User: What surface of the MPN domain-containing protein does this nanobody cover? Here are the sequences.

Target: MIVLDNDVQKIIVQHAVDTYPDECCGFLYGNEDSNGRRIISLARVVKNAKDGDKGRRFEISPQDYIAAEKYAEEQQLELLGVYHSHPDHPAIPSEHDRAAAQPFFSYLIISVNNKEPGAIRSWRLNDDGQFDEENNHLITM

Starting binder: QVQLQESGGGLVQPGGSLRLSCAASGSIFREYPLGWYRQPPGKQREWVATIMLSGRTYYADSVKGRFAISRDNAKNTVYLQMNDLKPEDTAVYYCNAAFLTDGSWGQGTQVTVSS

Here is the predicted structure of the unmutated complex.
């Protein structure tokens, strides 16, 4: 289960809408409690490093992942996941998303349909390397 | 050229234990989280465990409670302690850096769990 603070949700929604029709991406920071619930208290925008078709793909460089881990340590938080947007597509991970995913991250996807924010859904890889949807508690803005 | 090297594999009986080692170059060890992966016979490579630079650890569900990943900063080495080994743990085990999308794989180290 994943829970977003209201400020985090606002940042993600605004970033996705502002980046439309390209995919946006960023990092999710917070803590995991003793019941395995992830509380996301901070989101940080990162440049979509995809060369070429950013409307259908995003990429985060290895250097940006390492900088994000260092930032989490400085903030006394955990780097718990990544968000990205799907312009004009459902909030369902693609095969490219699955192939690039880290098994210990939550993957939050926001759809943006014709410049309007849509569904926000969260996903994690299972032991078979396939995405399972993660329960989330989001407030529609 | 060789930045990560696995060792410590072998033949072990079910219920036994084995410790794998991943010797890393100083730059890789200091700059990247390191993890263990395995490729069972006839299957795709799968993730086993990761240790972050902070020391935080993550495990695949299939190995939680049985495997422990750790690091030794003085030796630039990451370990995988494998306890209560089962036949389904039979695989070639690989060490690699997290977050490197083009990461090269070493030769790995064979672990065989059989009577």
């Amino acid at each position: 289960m994943i829970v977003l603070d209201n400020d985090v949700q606002k940042i993600i929604v605004q970033h996705a809408v502002d980046t439309y029709p390209d995919e946006c991406c960023g990092f999710l920071y917070g803590n995991e409690d003793s019941n395995g619930r992830r509380i996301i208290s901070l989101a940080r925008v990162v440049k979509n490093a995809k060369d070429g078709d950013k409307g259908r793909r995003f990429e985060i460089s290895p250097q940006d992942y390492i900088a994000a881990e260092k930032y989490a340590e400085e903030q006394q938080l955990e780097l718990l996941g990544v968000y990205h947007s799907h312009p004009d597509h459902p909030a369902i991970p693609s095969e490219h998303d699955r192939a690039a995913a880290q098994p210990f991250f939550s993957y939050l996807i926001i759809s943006v349909n014709n410049k309007e924010p849509g569904a926000i859904r969260s996903w994690r890889l299972n032991d078979d390397g396939q995405f399972d949807e993660e329960n989330n508690h989001l407030i529609t803005m | 050229q060789v930045q990560l090297q696995e060792s410590g594999g072998g033949l072990v009986q079910p219920g036994g234990s084995l410790r794998l080692s991943c010797a890393a170059s100083g730059s890789i060890f200091r700059e990247y989280p390191l993890g263990w992966y395995r490729q069972p016979p006839g299957k795709q490579r799968e993730w086993v465990a990761t240790i972050m630079l902070s020391g935080r650890t993550y495990y695949a569900d299939s190995v939680k409670g049985r495997f422990a990943i750790s690091r030794d900063n003085a030796k630039n080495t990451v370990y995988l302690q494998m306890n209560d080994l089962k036949p389904e743990d039979t695989a070639v085990y690989y060490c690699n850096a997290a977050f490197l999308t083009d990461g090269s794989w070493g030769q790995g180290t064979q672990v065989t769990v059989s009577s």

Advisor: It covers a helical face of the target carrying P62, Y65, I66 and E69, the loop from Q102 to F105, and the acidic E78 and D127. Binder F99 lies across helix and loop, while binder W47, T50, M52 and Y58 surround target F104. Numbering is sequential along each chain, with no antibody scheme. All structures and binding outcomes here come from computation, not measurement.

User: Taking the starting binder as the working design, does mutating it with Y32I/M52Y strengthen or weaken the complex?

Advisor: It is predicted to weaken it greatly. Binder Y32 rests on target I66, and binder M52 on target E69 and F104. The candidate has no reliable pose, so its contacts cannot be read and neither mutation can be blamed alone.

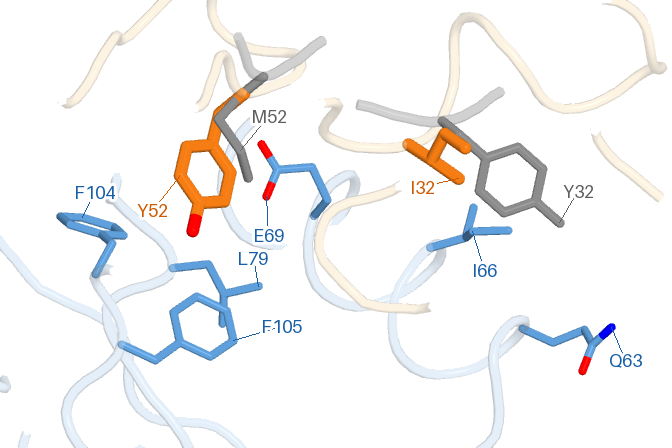
Y32I/M52Y near target I66, E69 and F104, with old side chains gray, new ones orange and target residues blue. Each close-up shows one of several predicted models, with close polar atoms joined by dashes; a bond that most other predictions lack is treated as absent in the text.

User: Is my colleague right that F99L/L100I binds more poorly than the working design?

Advisor: Yes, the prediction is much poorer. Leucine at binder 99 keeps target Y65 and Q102 but loses I66, F104 and F105, and isoleucine at 100 no longer holds target P62. A broad ring may be needed to span helix and loop, though both mutations remove contacts.

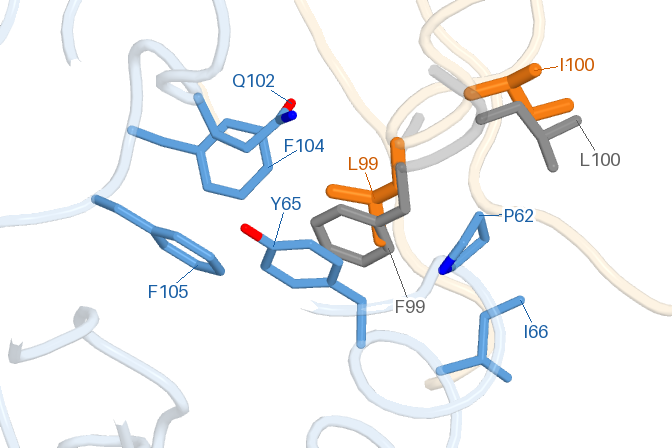
F99L/L100I beside target P62, Y65, I66 and F104.

User: What is your verdict on S54R: a help, a hindrance or neither?

Advisor: A predicted help. The serine only grazes target E69 and E73, whereas arginine lies along I66, E69 and K70 and forms a salt bridge with E73. The pose shifts, bringing the backbone of binder residues 53 to 55 into hydrogen bonds with target E69, while binder Y32 leaves target I66 and binder R56 leaves target E78. A long, positive side chain plausibly suits this acidic stretch of helix. S54R enters the working design.

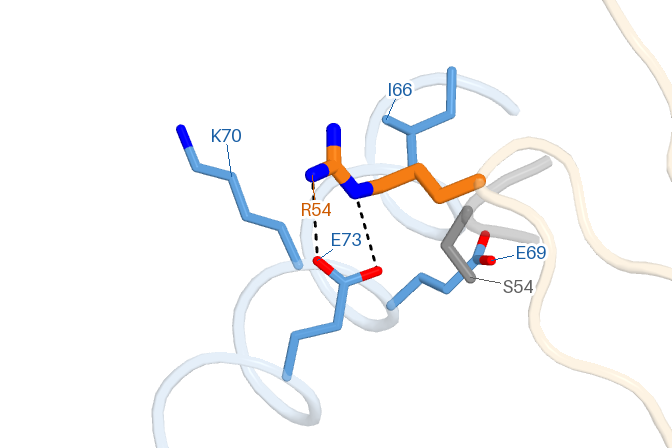
S54R with target I66, E69, K70 and E73, the old binder laid onto the new pose.

User: What's the likely effect of R56G?

Advisor: Likely a loss in binding. In the current pose, binder R56 leans on target E69 and hydrogen bonds to the backbone of target L77. Glycine retains only the bond from its own backbone to E69, and binder R54 also loses target I66. The missing side chain, and perhaps a floppier loop, could account for the loss.

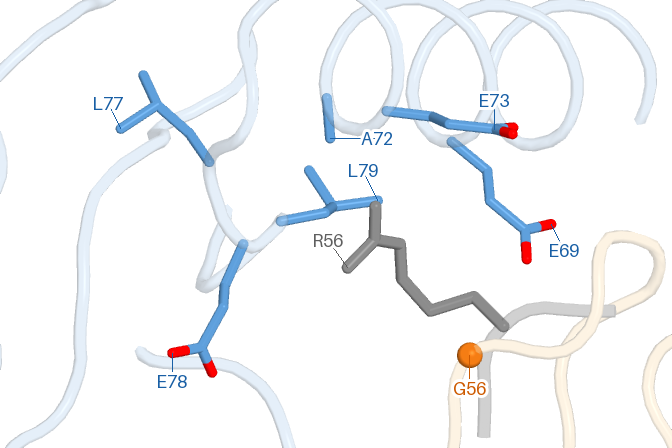
R56G near target E69, L77 and E78.

User: Does T50V/R56L strengthen or weaken the complex?

Advisor: It weakens it sharply in the prediction, leaving no dependable pose. Valine removes the hydroxyl from binder T50, which sits against target F104, and leucine cannot make the side-chain hydrogen bond of binder R56. This fits a preference for arginine at 56, but valine may contribute too.

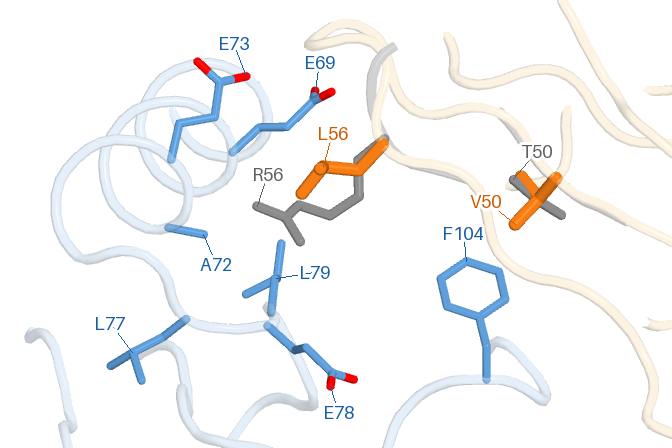
T50V/R56L near target E69, L77 and F104, the candidate laid onto the earlier pose.

User: My colleague thinks E31S binds more poorly than the working design. Is that true?

Advisor: Yes, far more poorly, as modelled. Binder E31 just brushes target P62, and serine just brushes I66, so local contacts explain little. The pose shifts: binder R54 trades target I66 and E69 for packing on E73, and binder R56 returns to target E78.

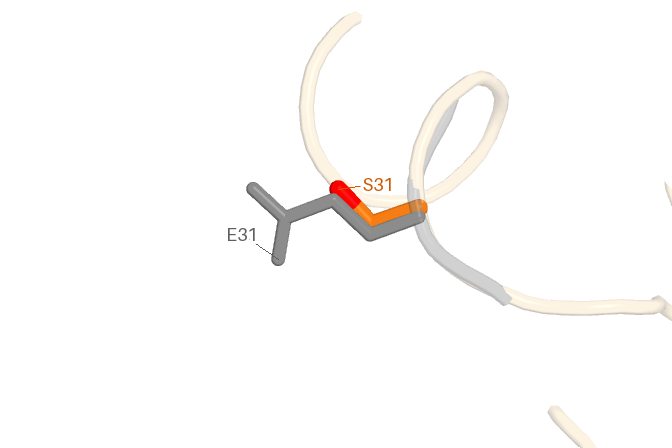
E31S, with the old binder laid onto the new pose and no target residue close enough to draw.

User: Is M52W/R54P/Y58R a help, a hindrance or neither?

Advisor: A large predicted hindrance. Tryptophan at binder 52 adds target F105, and arginine at 58 adds a salt bridge to target E69. However, proline at 54 gives up the salt bridge to target E73, and the backbone hydrogen bonds from binder 53 to 56 to target E69 disappear. Proline has no amide hydrogen and restricts the backbone, so it may disturb this loop, although its effect is not isolated.

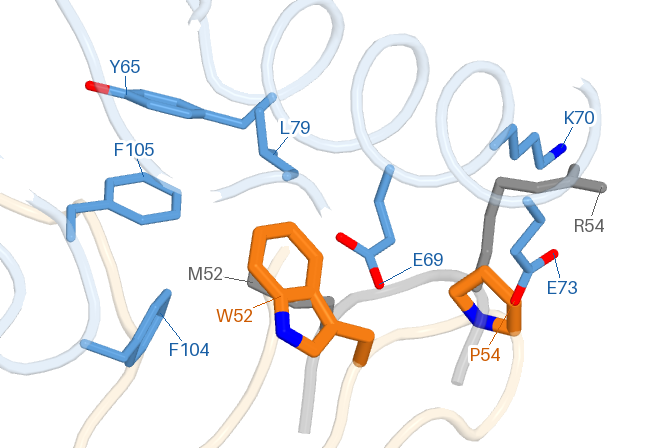
M52W/R54P/Y58R, shown around positions 52 and 54 with target E69, E73, F104 and F105.

User: What should I expect from Y58R/T101Y?

Advisor: Likely weaker binding. Like the tyrosine, arginine at binder 58 touches target F104 and hydrogen bonds to the backbone of L79. Tyrosine at binder 101 keeps target A100 and adds a bond to the backbone of I60. The pose moves, though, and binder L53 and R54 lose their backbone bonds to target E69, which may outweigh the gain.

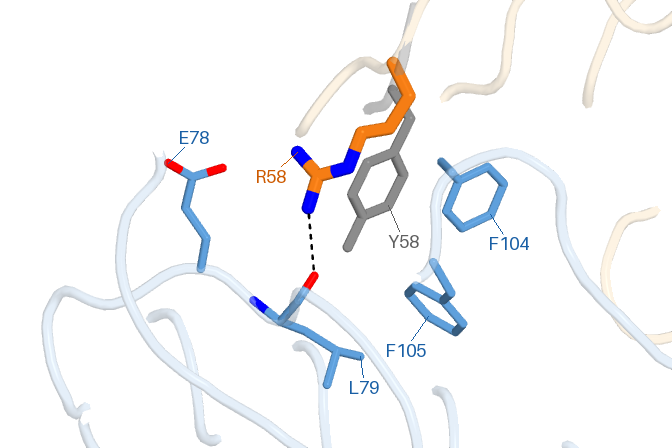
Y58R, from Y58R/T101Y, beside target E78, L79 and F104.

User: Does Y58D strengthen or weaken the complex?

Advisor: The model has it much weaker, with no trustworthy pose. Aspartate is probably too short to replace binder Y58 against target F104 and L79, and it brings negative charge toward an already acidic surface.

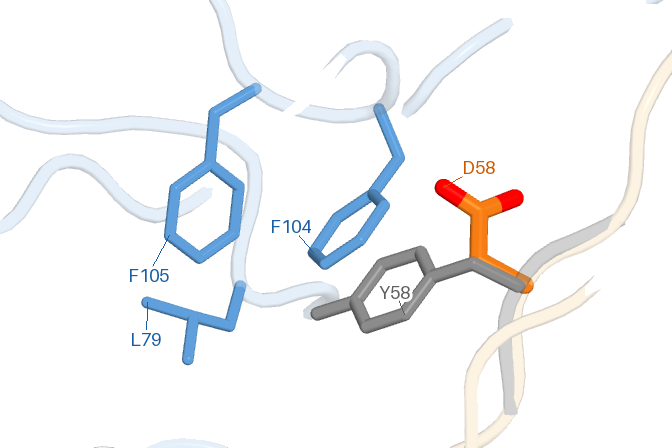
Y58D near target L79, F104 and F105, the candidate laid onto the earlier pose.

User: My colleague expects Y32F/Y58K/F99Y to bind more poorly than the working design. Do you agree?

Advisor: No, it is predicted to bind more strongly. Phenylalanine at binder 32 settles on target I66, where the tyrosine had no stable contact. Lysine at 58 gives up the bond to target L79, but keeps F104 and forms a salt bridge with E78. Tyrosine at 99 retains the ring's contacts, adds target I66 and hydrogen bonds to target E69. The pose shifts, and binder L53 comes away from the helix. The credit cannot be divided, and all three mutations join the working design.

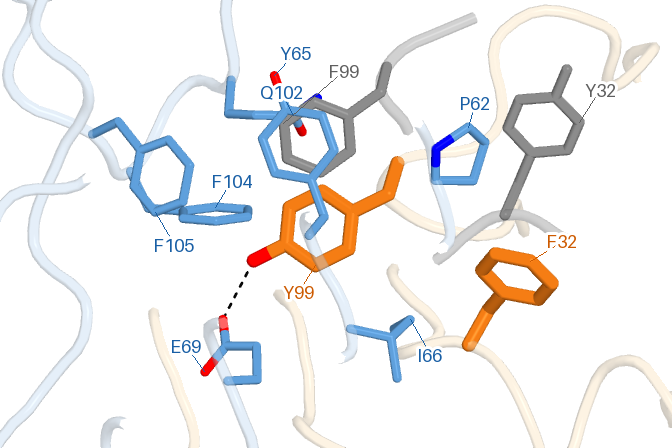
Y32F and F99Y, from Y32F/Y58K/F99Y, with target Y65, I66, E69 and F104.

User: What is your verdict on R54S/Y99L/L100F?

Advisor: A major hindrance, by the prediction. Serine at binder 54 still touches target E73 but cannot form the salt bridge. Leucine at 99 loses target I66 and E69, including the hydrogen bond, and phenylalanine at 100 scarcely reaches target P62. Any of these losses could matter.

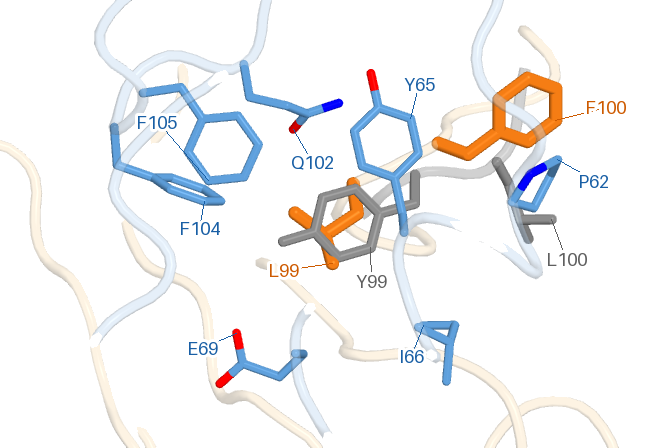
Y99L and L100F, from R54S/Y99L/L100F, with target P62, I66, E69 and F104.

User: What's the likely effect of Y99D/L100A?

Advisor: Likely a large loss, and no convincing pose emerges. Aspartate replaces the binder's most widely connected ring with a short acid, which would probably sit badly among target Y65, E69 and F104. Alanine also removes most of the side chain that meets target P62.

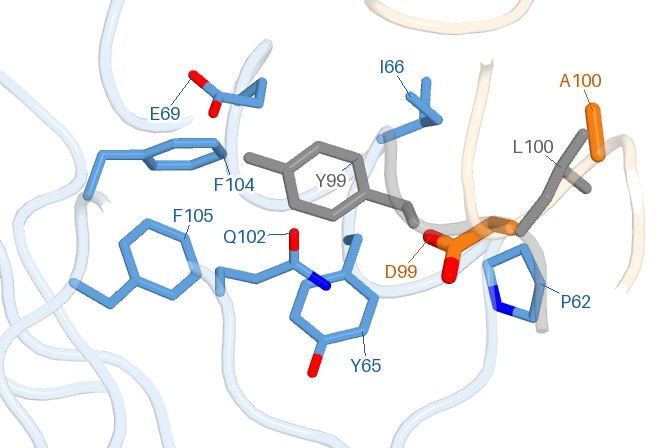
Y99D/L100A near target P62, Y65, E69 and F104, the candidate laid onto the earlier pose.

User: Does M52F/L53V strengthen or weaken the complex?

Advisor: It strengthens the predicted complex. Binder M52 now touches only target F104, while phenylalanine reaches both F104 and E69. Neither leucine nor valine at binder 53 makes a lasting contact. The new ring is therefore the likelier cause, though valine could act through the loop's shape. The working design takes both.

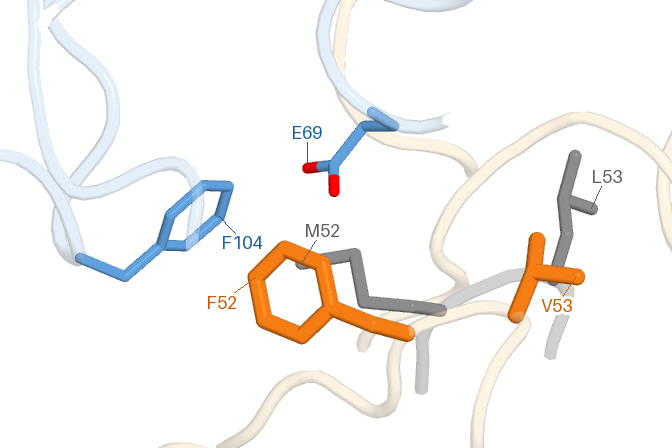
M52F/L53V with target E69 and F104.

User: Is my colleague right that F52Y binds more poorly than that?

Advisor: Yes, the computed loss is large. Tyrosine keeps target E69 but loses F104. Elsewhere, binder R56 loses packing on target E78, binder K58 its salt bridge to target E32, and binder S62 its bond to target D127. Only a hydroxyl is added, which suggests this spot has no room or no suitable partner for one.

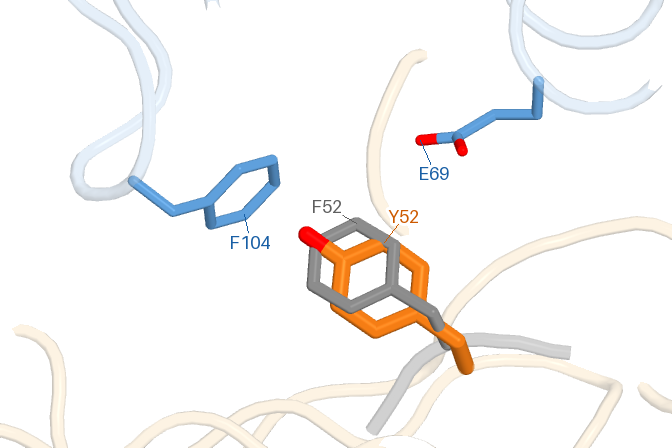
F52Y with target E69 and F104.

User: Would you call F32M/R54Y/Y99S a help, a hindrance or neither?

Advisor: A severe predicted hindrance, with no credible pose. It replaces the binder's ring on target I66, its arginine by target E73, and its tyrosine spanning helix and loop. Serine at 99 looks the most damaging given its small size, but that is an inference.

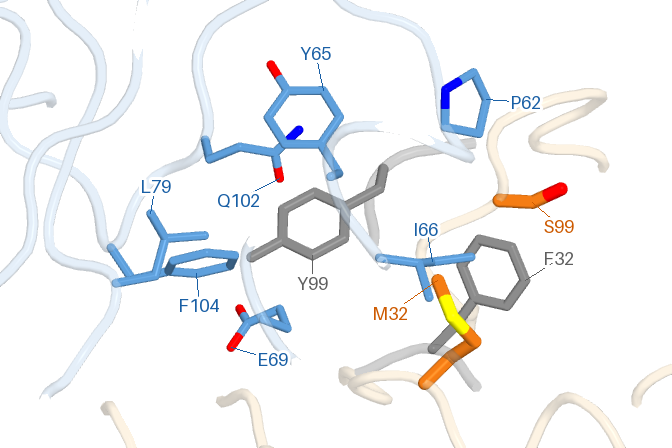
F32M and Y99S, from F32M/R54Y/Y99S, near target Y65, I66 and F104, the candidate laid onto the earlier pose.

User: What's the likely effect of E31L?

Advisor: Likely no real change. Binder E31 skims target I66, and leucine skims P62, Q63 and I66. The pose shifts, with contacts both gained and lost; binder F32, for instance, moves from target I66 to P62. The charge at 31 seems dispensable here, and contacts do not explain why serine fares so much worse in the earlier design. E31 stays.

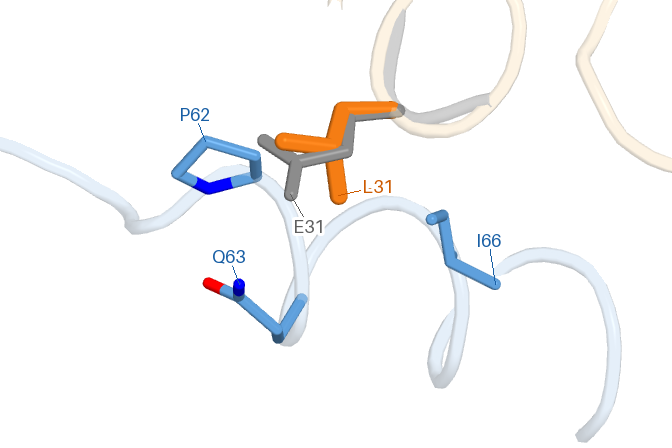
E31L with target P62, Q63 and I66, the old binder laid onto the new pose.

User: Does K58Y strengthen or weaken the complex?

Advisor: It does neither, as modelled. Binder K58 forms salt bridges with target E32 and E78 but sits near the like charge of target R38. Tyrosine keeps target F104 and hydrogen bonds to E32, while binder R54 and R56 pick up salt bridges to target E78 and E32, respectively. The arginines may compensate, so lysine appears inessential. K58 stays.

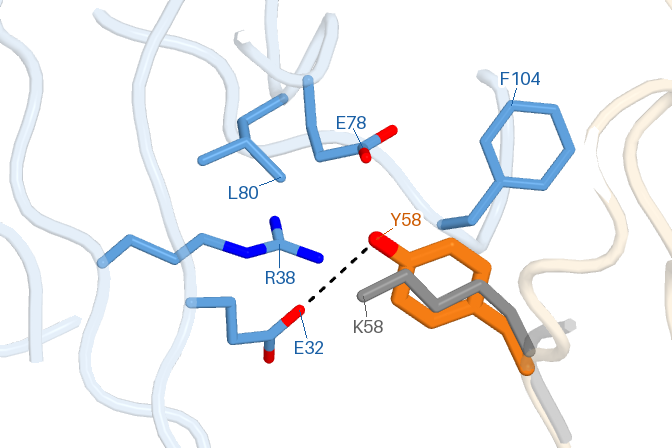
K58Y with target E32, R38, E78 and F104.

User: Which design comes out best, and what does this target want from a binder?

Advisor: The best carries Y32F/M52F/L53V/S54R/Y58K/F99Y. It is predicted to bind far better than the start, with a confidently modelled interface.

Final binder: QVQLQESGGGLVQPGGSLRLSCAASGSIFREFPLGWYRQPPGKQREWVATIFVRGRTKYADSVKGRFAISRDNAKNTVYLQMNDLKPEDTAVYYCNAAYLTDGSWGQGTQVTVSS

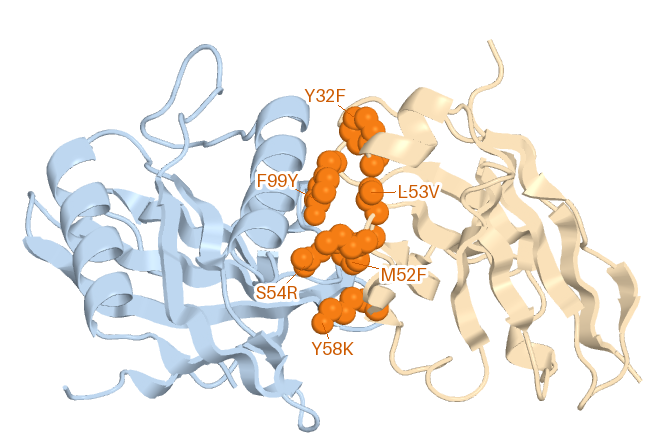
The whole final complex, with the target pale blue, the binder pale orange and side chains that differ from the start as orange spheres.

The predictions favor enclosing target F104 with binder W47, T50, F52, K58, A98 and Y99. Position 99 suits an aromatic ring that spans helix and loop, with tyrosine also bonding to target E69. Position 52 suits phenylalanine, without the hydroxyl. Binder F32 and L100 supply nonpolar contact with target I66 and P62, and binder D61 and S62 make backbone hydrogen bonds to target D127.

Along the target's acidic edge of E32, E69, E73 and E78, the predictions favor arginine at binder 54 and 56, and either lysine or tyrosine at 58. They disfavor aspartate at 58, glycine at 56, tyrosine at 52 and serine at 31. Every candidate with a nonaromatic residue at 99 is also predicted to bind much worse, though always in the company of other mutations.